# Shaping a minibinder against a Lysinibacillus DUF4303 protein

The target is a DUF4303 domain-containing protein from an unclassified Lysinibacillus.

Target sequence: MQKAQASFDYIKLEAAIVLEMEQALQTYRAMYDDLYIVALDCSSDLWSIGLMANTKTYLAEQADKDAEDYWYYKYCEEEWCIFATFDKLSAEMHQYMKKLHDTTDDTEHFEQHRATIIATCKKALCQLIASPFYQAYTDILLTFNVREYLEQEERIAIFERLNGAVRAQEYAEHIEEFV

Starting binder sequence: MDDFEKYLMKAFFNFLGKQLKKLKNAIENPKSNGPKIRKDIKSILIFIYLYFYEYGNYLKAKQ

Predicted starting complex, target first:
């Protein structure tokens, strides 16, 4: 009969994230030829999912390369110039959160769901960087963050997985300046 | 306002209160610096923006 509540379709989410990120990279690269970093961004309450990104021009307007707060502006998503939401994906996340609220008060289900969302986002980004599509975008740094939730070590591990150890060196060296 | 909307409003103010306390503590800490205070402010503003943006989307979908 009615076993657990209907499960969230994480496989569909994974595929949809790849498509949203592909469309966003095409759109923003066409608008900004100096796009240097793109982050998939998810709120810790799973309320929104979207994209934050920055350009070399905007970074230079905020800080000179020798400025005390240069690394803050370079890597702190909250200061970047591009901010977009993936409305269809956010709506699906809202709908499931409402279902959980209506059928359970169990925080363990929410915590497990959030962990699976995070794993799904990581899988989607790993799929993206391995794709033929992404070969035109390897000059852009790619990362994933869950604001006010992921620890420094995990943020570094994600960055390294997506960009390689050499490019992650600067990120890891300066992480305390922008977290 | 339905029960889920009331729940969302409660969660919003609870989280906002926690973030404002974190900011207050950062301002009062003599070792805090401008970038950390700026980050806390930006995080609050982004949280407020996203909450109302997505709440509006929820209301539209409800119709």
């Amino acid at each position: 009969m009615q076993k657990a509540q209907a499960s969230f379709d994480y496989i569909k989410l994974e595929a949809a994230i790849v498509l949203e990120m592909e469309q966003a990279l095409q759109t923003y690269r066409a608008m900004y030829d100096d796009l240097y970093i793109v982050a998939l961004d998810c709120s810790s309450d799973l309320w929104s999912i979207g994209l934050m990104a920055n350009t070399k021009t905007y970074l230079a307007e905020q800080a000179d390369k020798d400025a005390e707060d240069y690394w803050y502006y370079k890597y702190c998503e909250e200061e970047w110039c591009i901010f977009a939401t993936f409305d269809k994906l956010s709506a699906e996340m809202h709908q499931y959160m409402k279902k959980l609220h209506d059928t359970t008060d169990d925080t363990e289900h929410f915590e497990q769901h959030r962990a699976t969302i995070i794993a799904t986002c990581k899988k989607a980004l790993c799929q993206l960087i391995a794709s033929p599509f992404y070969q035109a975008y390897t000059d852009i740094l790619l990362t994933f963050n869950v604001r006010e939730y992921l620890e420094q070590e995990e943020r570094i591990a994600i960055f390294e997985r997506l960009n390689g150890a050499v490019r992650a060196q600067e990120y890891a060296e300066h992480i305390e300046e922008f977290v | 306002m339905d029960d889920f909307e009331k729940y969302l409003m409660k969660a919003f103010f609870n989280f906002l209160g926690k973030q404002l306390k974190k900011l207050k503590n950062a301002i009062e800490n003599p070792k805090s610096n401008g970038p950390k205070i700026r980050k806390d402010i930006k995080s609050i503003l982004i949280f407020i923006y996203l909450y109302f943006y997505e709440y509006g989307n929820y209301l539209k979908a409800k119709q």

All structures and binding effects described here come from computation, with no laboratory measurement behind them.

## The start of helix 1 and the charged stretch of helix 2

Phe4Asp makes the modelled interaction much weaker. In binder helix 1, Phe4 rests against target Met97, Lys98 and His101, whereas the mutant cannot be placed reliably on the target. A short carboxylate is probably a poor substitute for a ring lying on these side chains. The starting design remains the template, the best design so far, from which each mutant is made and against which it is judged.

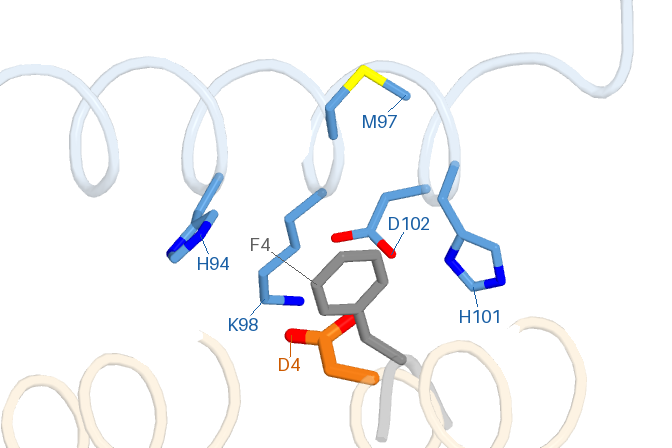
Phe4Asp overlaid on the template's pose, with the old side chain gray, the new one orange and target residues, including Met97, Lys98 and His101, blue. Throughout, dashed lines are the polar contacts of just the one model drawn; a bond that most other predictions lack is treated as absent in the text.

Lys36Leu, in helix 2, ranks far lower. Binder Lys36 only grazes target Glu176 and Val179, yet no dependable complex emerges with leucine. Such light contacts do not explain the loss, though a positive charge may help near this acidic stretch.

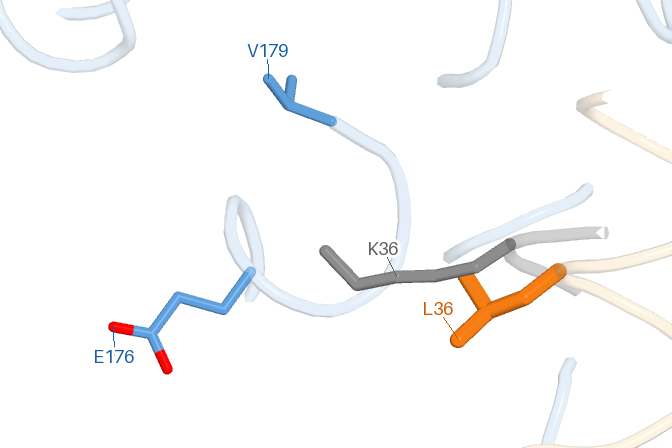
Lys36Leu beside target Glu176 and Val179.

Lys39His is computed to be strongly unfavorable. From helix 2, Lys39 forms a salt bridge with target Glu78, makes a backbone hydrogen bond with Tyr72 and lies against Cys76 and Val179. Histidine, shorter and mostly neutral, probably cannot supply the same reach and charge, and the mutant's binding mode is uncertain.

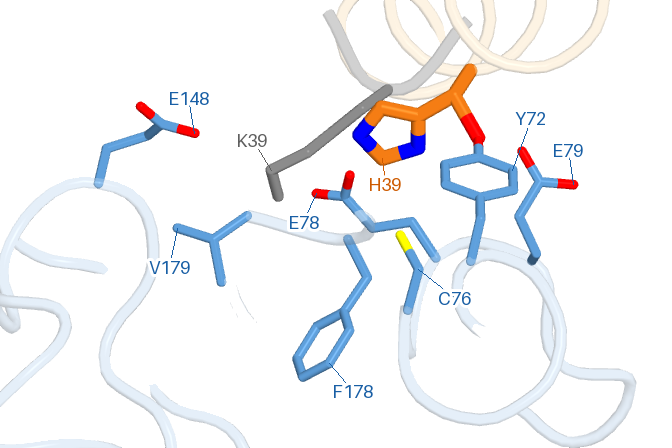
Lys39His among target Tyr72, Cys76, Glu78 and Val179.

With Arg38His + Ile46Glu, the modelled interaction gets far weaker, leaving no convincing complex. In the template's helix 2, Arg38 pairs with target Asp69, leans on Tyr72 and hydrogen-bonds to Tyr73, while binder Ile46 nestles against target Met52, Glu78 and Phe83. Losing a salt bridge or forcing an acid toward Glu78 could each be costly, but their effects cannot be separated here.

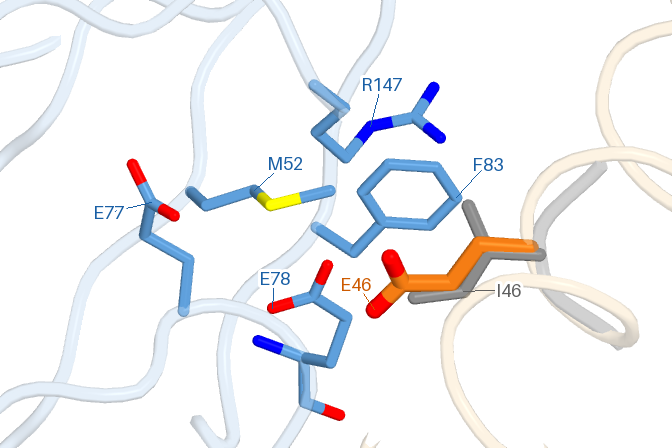
Ile46Glu overlaid on the template's pose, near target Met52, Glu78 and Phe83.

## Along helix 2, between target His94 and Tyr72

Glu54His ranks higher and becomes the template. Binder Glu54 touches target Trp47, Ser48 and His94 and hydrogen-bonds to Ser90, but sits near the like charge of Asp87. Histidine lies against target Thr85 and His94 and may ease that repulsion in this setting. Helix 1 also changes its contacts, with binder Phe4 moving onto target His94 and binder Phe15 meeting target Asp45, so the gain need not be local.

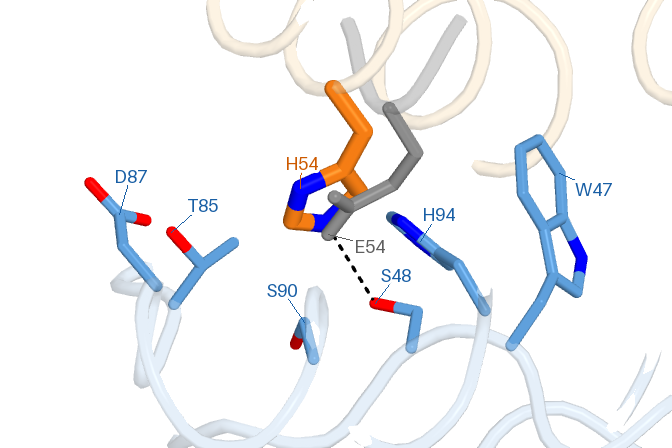
Glu54His with target Trp47, Thr85, Asp87, Ser90 and His94.

Ile46Val + Tyr53Ile is computed to be highly unfavorable, and the binder's placement becomes unreliable. Valine shortens the side chain that meets target Met52, Glu78 and Phe83. Isoleucine removes the ring lying on target Thr85 and Asp87, along with a hydroxyl able to bond to Asp87. Either mutation may be responsible, but hydrophobic character alone appears insufficient.

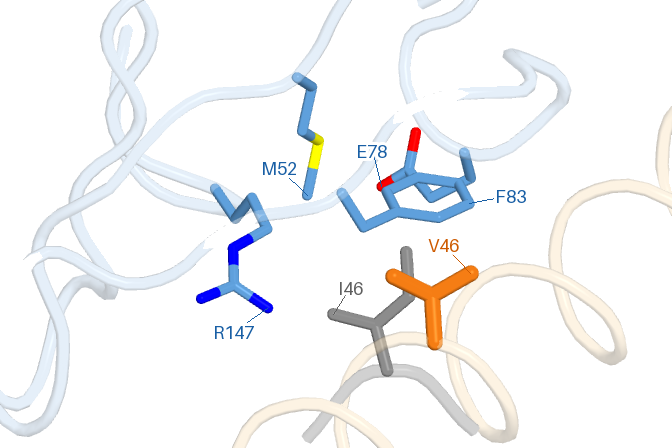
Ile46Val facing target Met52, Glu78, Phe83 and Arg147.

Arg38Tyr ranks far below the template. Binder Arg38 forms a salt bridge with target Asp69 and rests on Tyr72, while the mutant has no trustworthy bound arrangement. Tyrosine could stack on a ring but cannot pair charges, suggesting that arginine's charge or flexible reach matters.

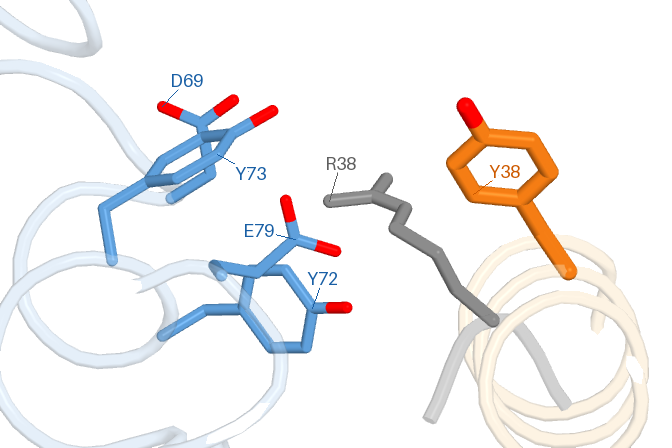
Arg38Tyr near target Asp69, Tyr72 and Tyr73.

## Helix 1 and the middle of helix 2

Phe15Lys greatly weakens the modelled interaction. In helix 1, the ring's contact with target Asp45 gives way to a lysine hydrogen bond with Ser44, and binder Lys22 loses its bond to the backbone of target Glu148. A positive charge near an aspartate looks attractive, but no salt bridge appears, and the contacts leave the size of the penalty unexplained.

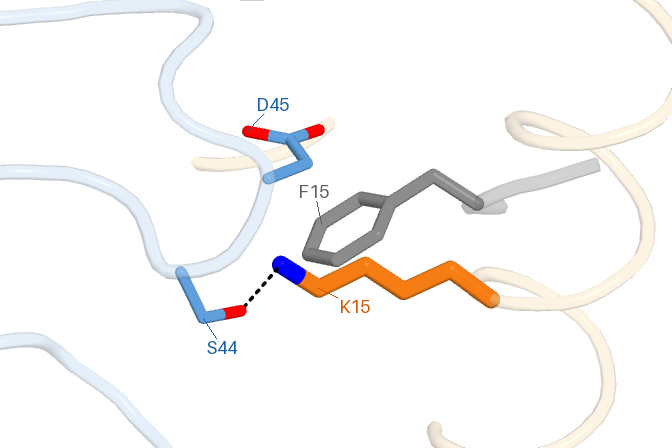
Phe15Lys beside target Ser44 and Asp45.

Phe4Gln + Lys42Val ranks much lower and yields no credible complex. In this template, binder Phe4 contacts target His94, Gln95 and Lys98, while binder Lys42 runs along target Glu78 and forms a salt bridge with Glu79. The mutant gives up both aromatic packing and a complementary charge, and either loss could matter.

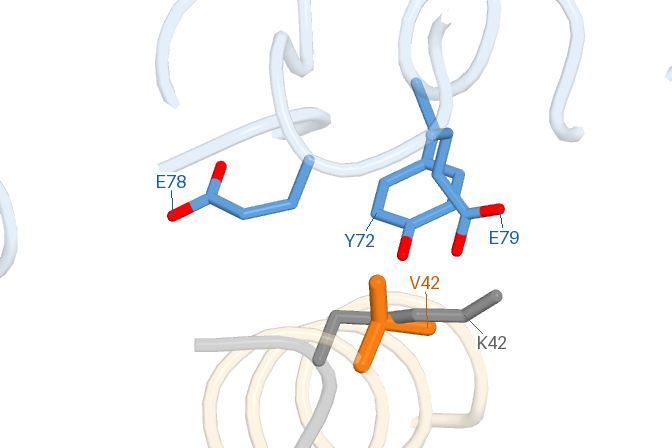
Lys42Val with target Tyr72, Glu78 and Glu79.

Phe15Gln makes the modelled interaction stronger and joins His54 in the template. Where phenylalanine lay against target Asp45, glutamine only brushes Ser44 and Glu148. A neutral polar group may suit this polar edge better than a ring or a charge. Binder Phe4 returns to target Met97 and His101, but it does so with Phe15Lys too, so that shift alone cannot explain the gain.

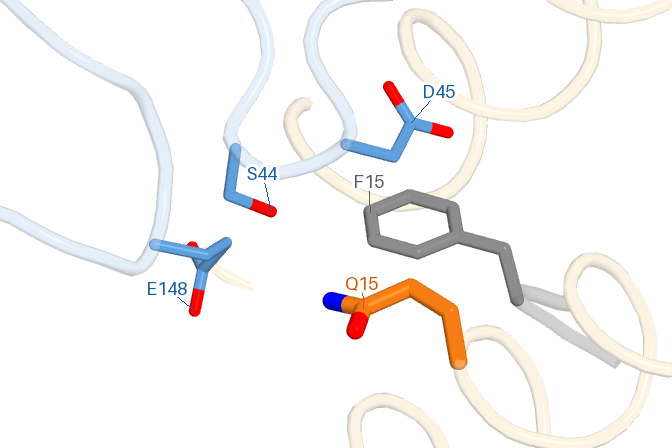
Phe15Gln near target Ser44, Asp45 and Glu148.

## Around target Trp47

Tyr51Phe + His54Glu is computed to be favorable, and both mutations enter the template alongside Gln15. Either ring at binder position 51, in helix 2, only skims target Trp47. Restored Glu54 keeps the hydrogen bond that histidine makes to target Ser48 and adds bonds to Ser90 and His94, despite nearby Asp87. Binder Tyr53 also gains a bond to target Thr85, and binder Tyr58 reaches target Trp47. Histidine outranked glutamate earlier, so the preference at 54 may depend on context, or Phe51 may supply the gain.

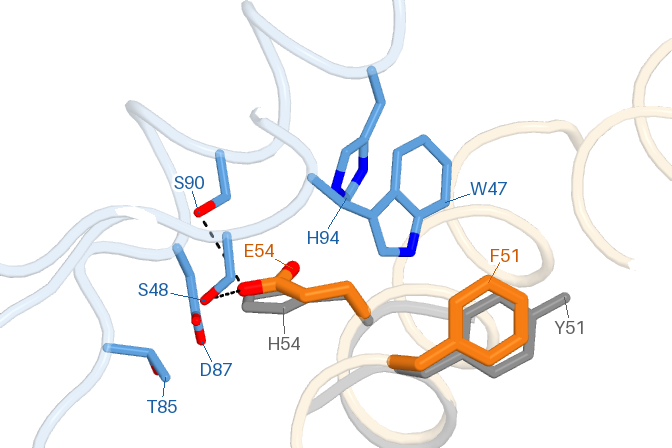
Tyr51Phe + His54Glu with target Trp47, Ser48, Asp87, Ser90 and His94.

Tyr55Phe ranks about level with the template and is not kept. Both rings make only glancing contact from helix 2 with target Trp47, so the hydroxyl seems to contribute little.

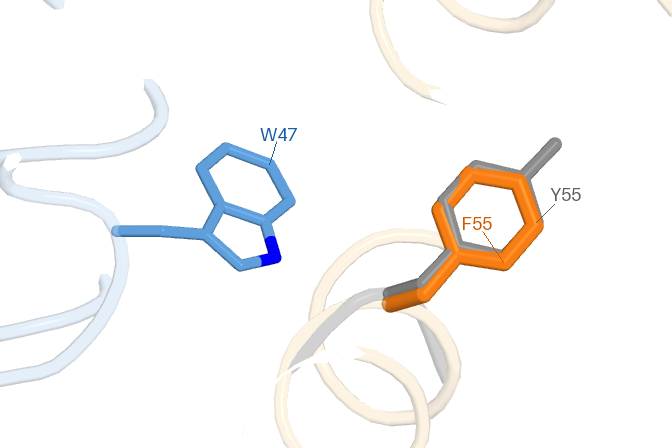
Tyr55Phe beside target Trp47.

With Leu50Gly + Phe51Trp, the modelled interaction gets weaker. The new tryptophan settles against target Trp47 and makes a backbone hydrogen bond with it, but glycine loses leucine's hold on target Ser48 and Phe83. Lost packing and glycine's tendency to loosen helices may outweigh the added contact, although neither mutation is tested alone.

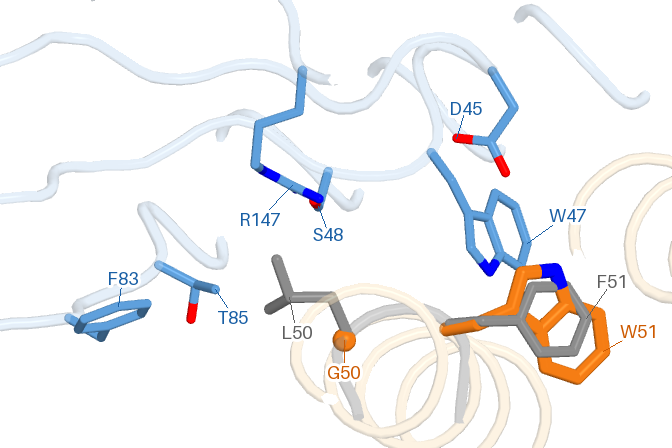
Leu50Gly + Phe51Trp near target Trp47, Ser48 and Phe83.

## The rims and the patch at target Asp87

Pro35Phe + Phe51Glu leaves the modelled interaction essentially unchanged, so the template stays. Early in helix 2, Phe35 retains proline's contact with target Tyr72 and adds Asp69, while binder Glu51 trades a faint touch on target Trp47 for proximity to negatively charged Asp45. Both positions may be tolerant, or opposing effects may cancel.

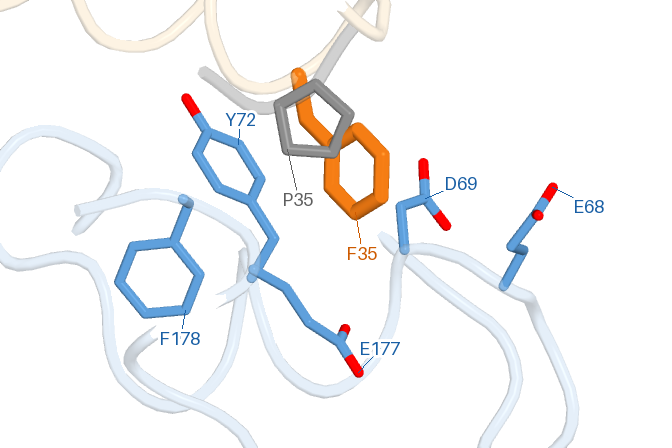
Pro35Phe with target Asp69, Tyr72, Glu177 and Phe178.

Asp3Gln is computed to be roughly neutral and is not carried forward. Either residue sits at the fringe of target His101, suggesting that this charge at the start of helix 1 matters little.

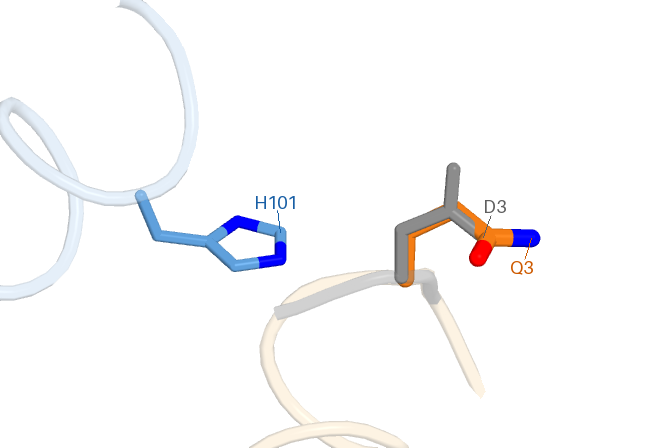
Asp3Gln beside target His101.

Tyr53Lys + Glu54Lys ranks far lower, with no well-defined complex. In the template, Tyr53 hydrogen-bonds to target Thr85 and Asp87, and Glu54 to target Ser48, Ser90 and His94. Lysines might seem suited to Asp87, but charge attraction probably cannot replace this fitted network and its packing.

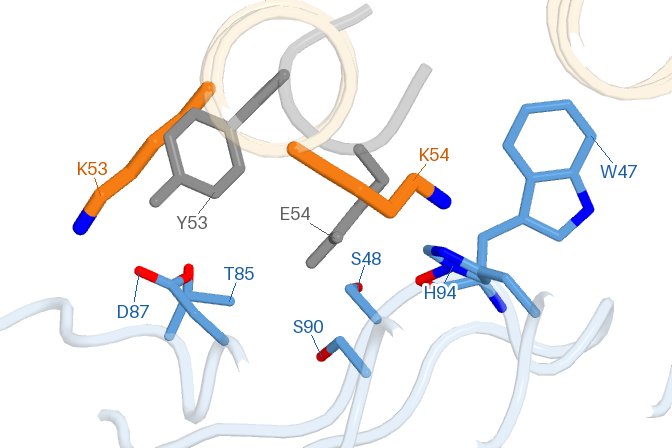
Tyr53Lys + Glu54Lys facing target Ser48, Thr85, Asp87, Ser90 and His94.

Leu50Ala + Glu54Ala makes the modelled interaction much weaker. Binder Ala50 loses target Phe83 and scarcely reaches Ser48 and Arg147, while binder Ala54 gives up glutamate's hydrogen bonds and just grazes target Trp47 and His94. Alanine favors helices, so missing side-chain contacts are a likelier cause than a disturbed fold.

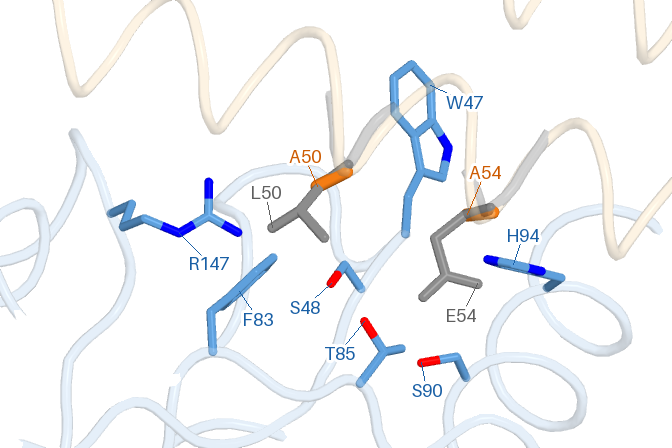
Leu50Ala + Glu54Ala with target Trp47, Ser48, Phe83, His94 and Arg147.

## The whole interface

The best design overall carries Phe15Gln + Tyr51Phe, with position 54 back at glutamate, and ranks far higher than the start.

Final binder sequence: MDDFEKYLMKAFFNQLGKQLKKLKNAIENPKSNGPKIRKDIKSILIFIYLFFYEYGNYLKAKQ

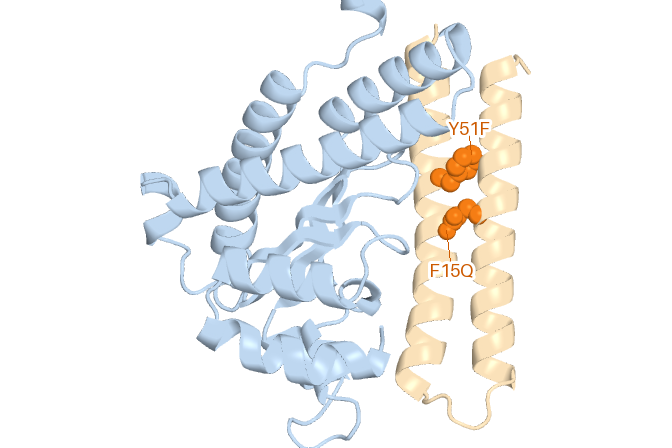
The final complex, with the target pale blue, the binder pale orange and the side chains of Phe15Gln and Tyr51Phe as orange spheres.

The predictions favor a binder whose helix 2 carries most of the interface. Its early turns need long, positive side chains: Lys36, Arg38 and Lys39 each fare badly when replaced alone, and Lys39 and Lys42 pair with target Glu78 and Glu79. Farther along, on evidence mostly from paired mutations, the models favor full-sized aliphatic residues at 46 and 50 against target Phe83, tyrosine at 53 for target Thr85 and Asp87, and a hydrogen-bonding glutamate or histidine at 54 near target His94.

On helix 1, the predictions favor Phe4 against target Met97, Lys98 and His101, and neutral, polar glutamine at 15. Binder positions 3 and 55, and possibly 35 and 51, leave room for variation. The changes to avoid are an acid at 4, lysine at 15, loss of the basic residues early in helix 2, and, probably, shrinking or charging the packing residues at 46, 50 and 53.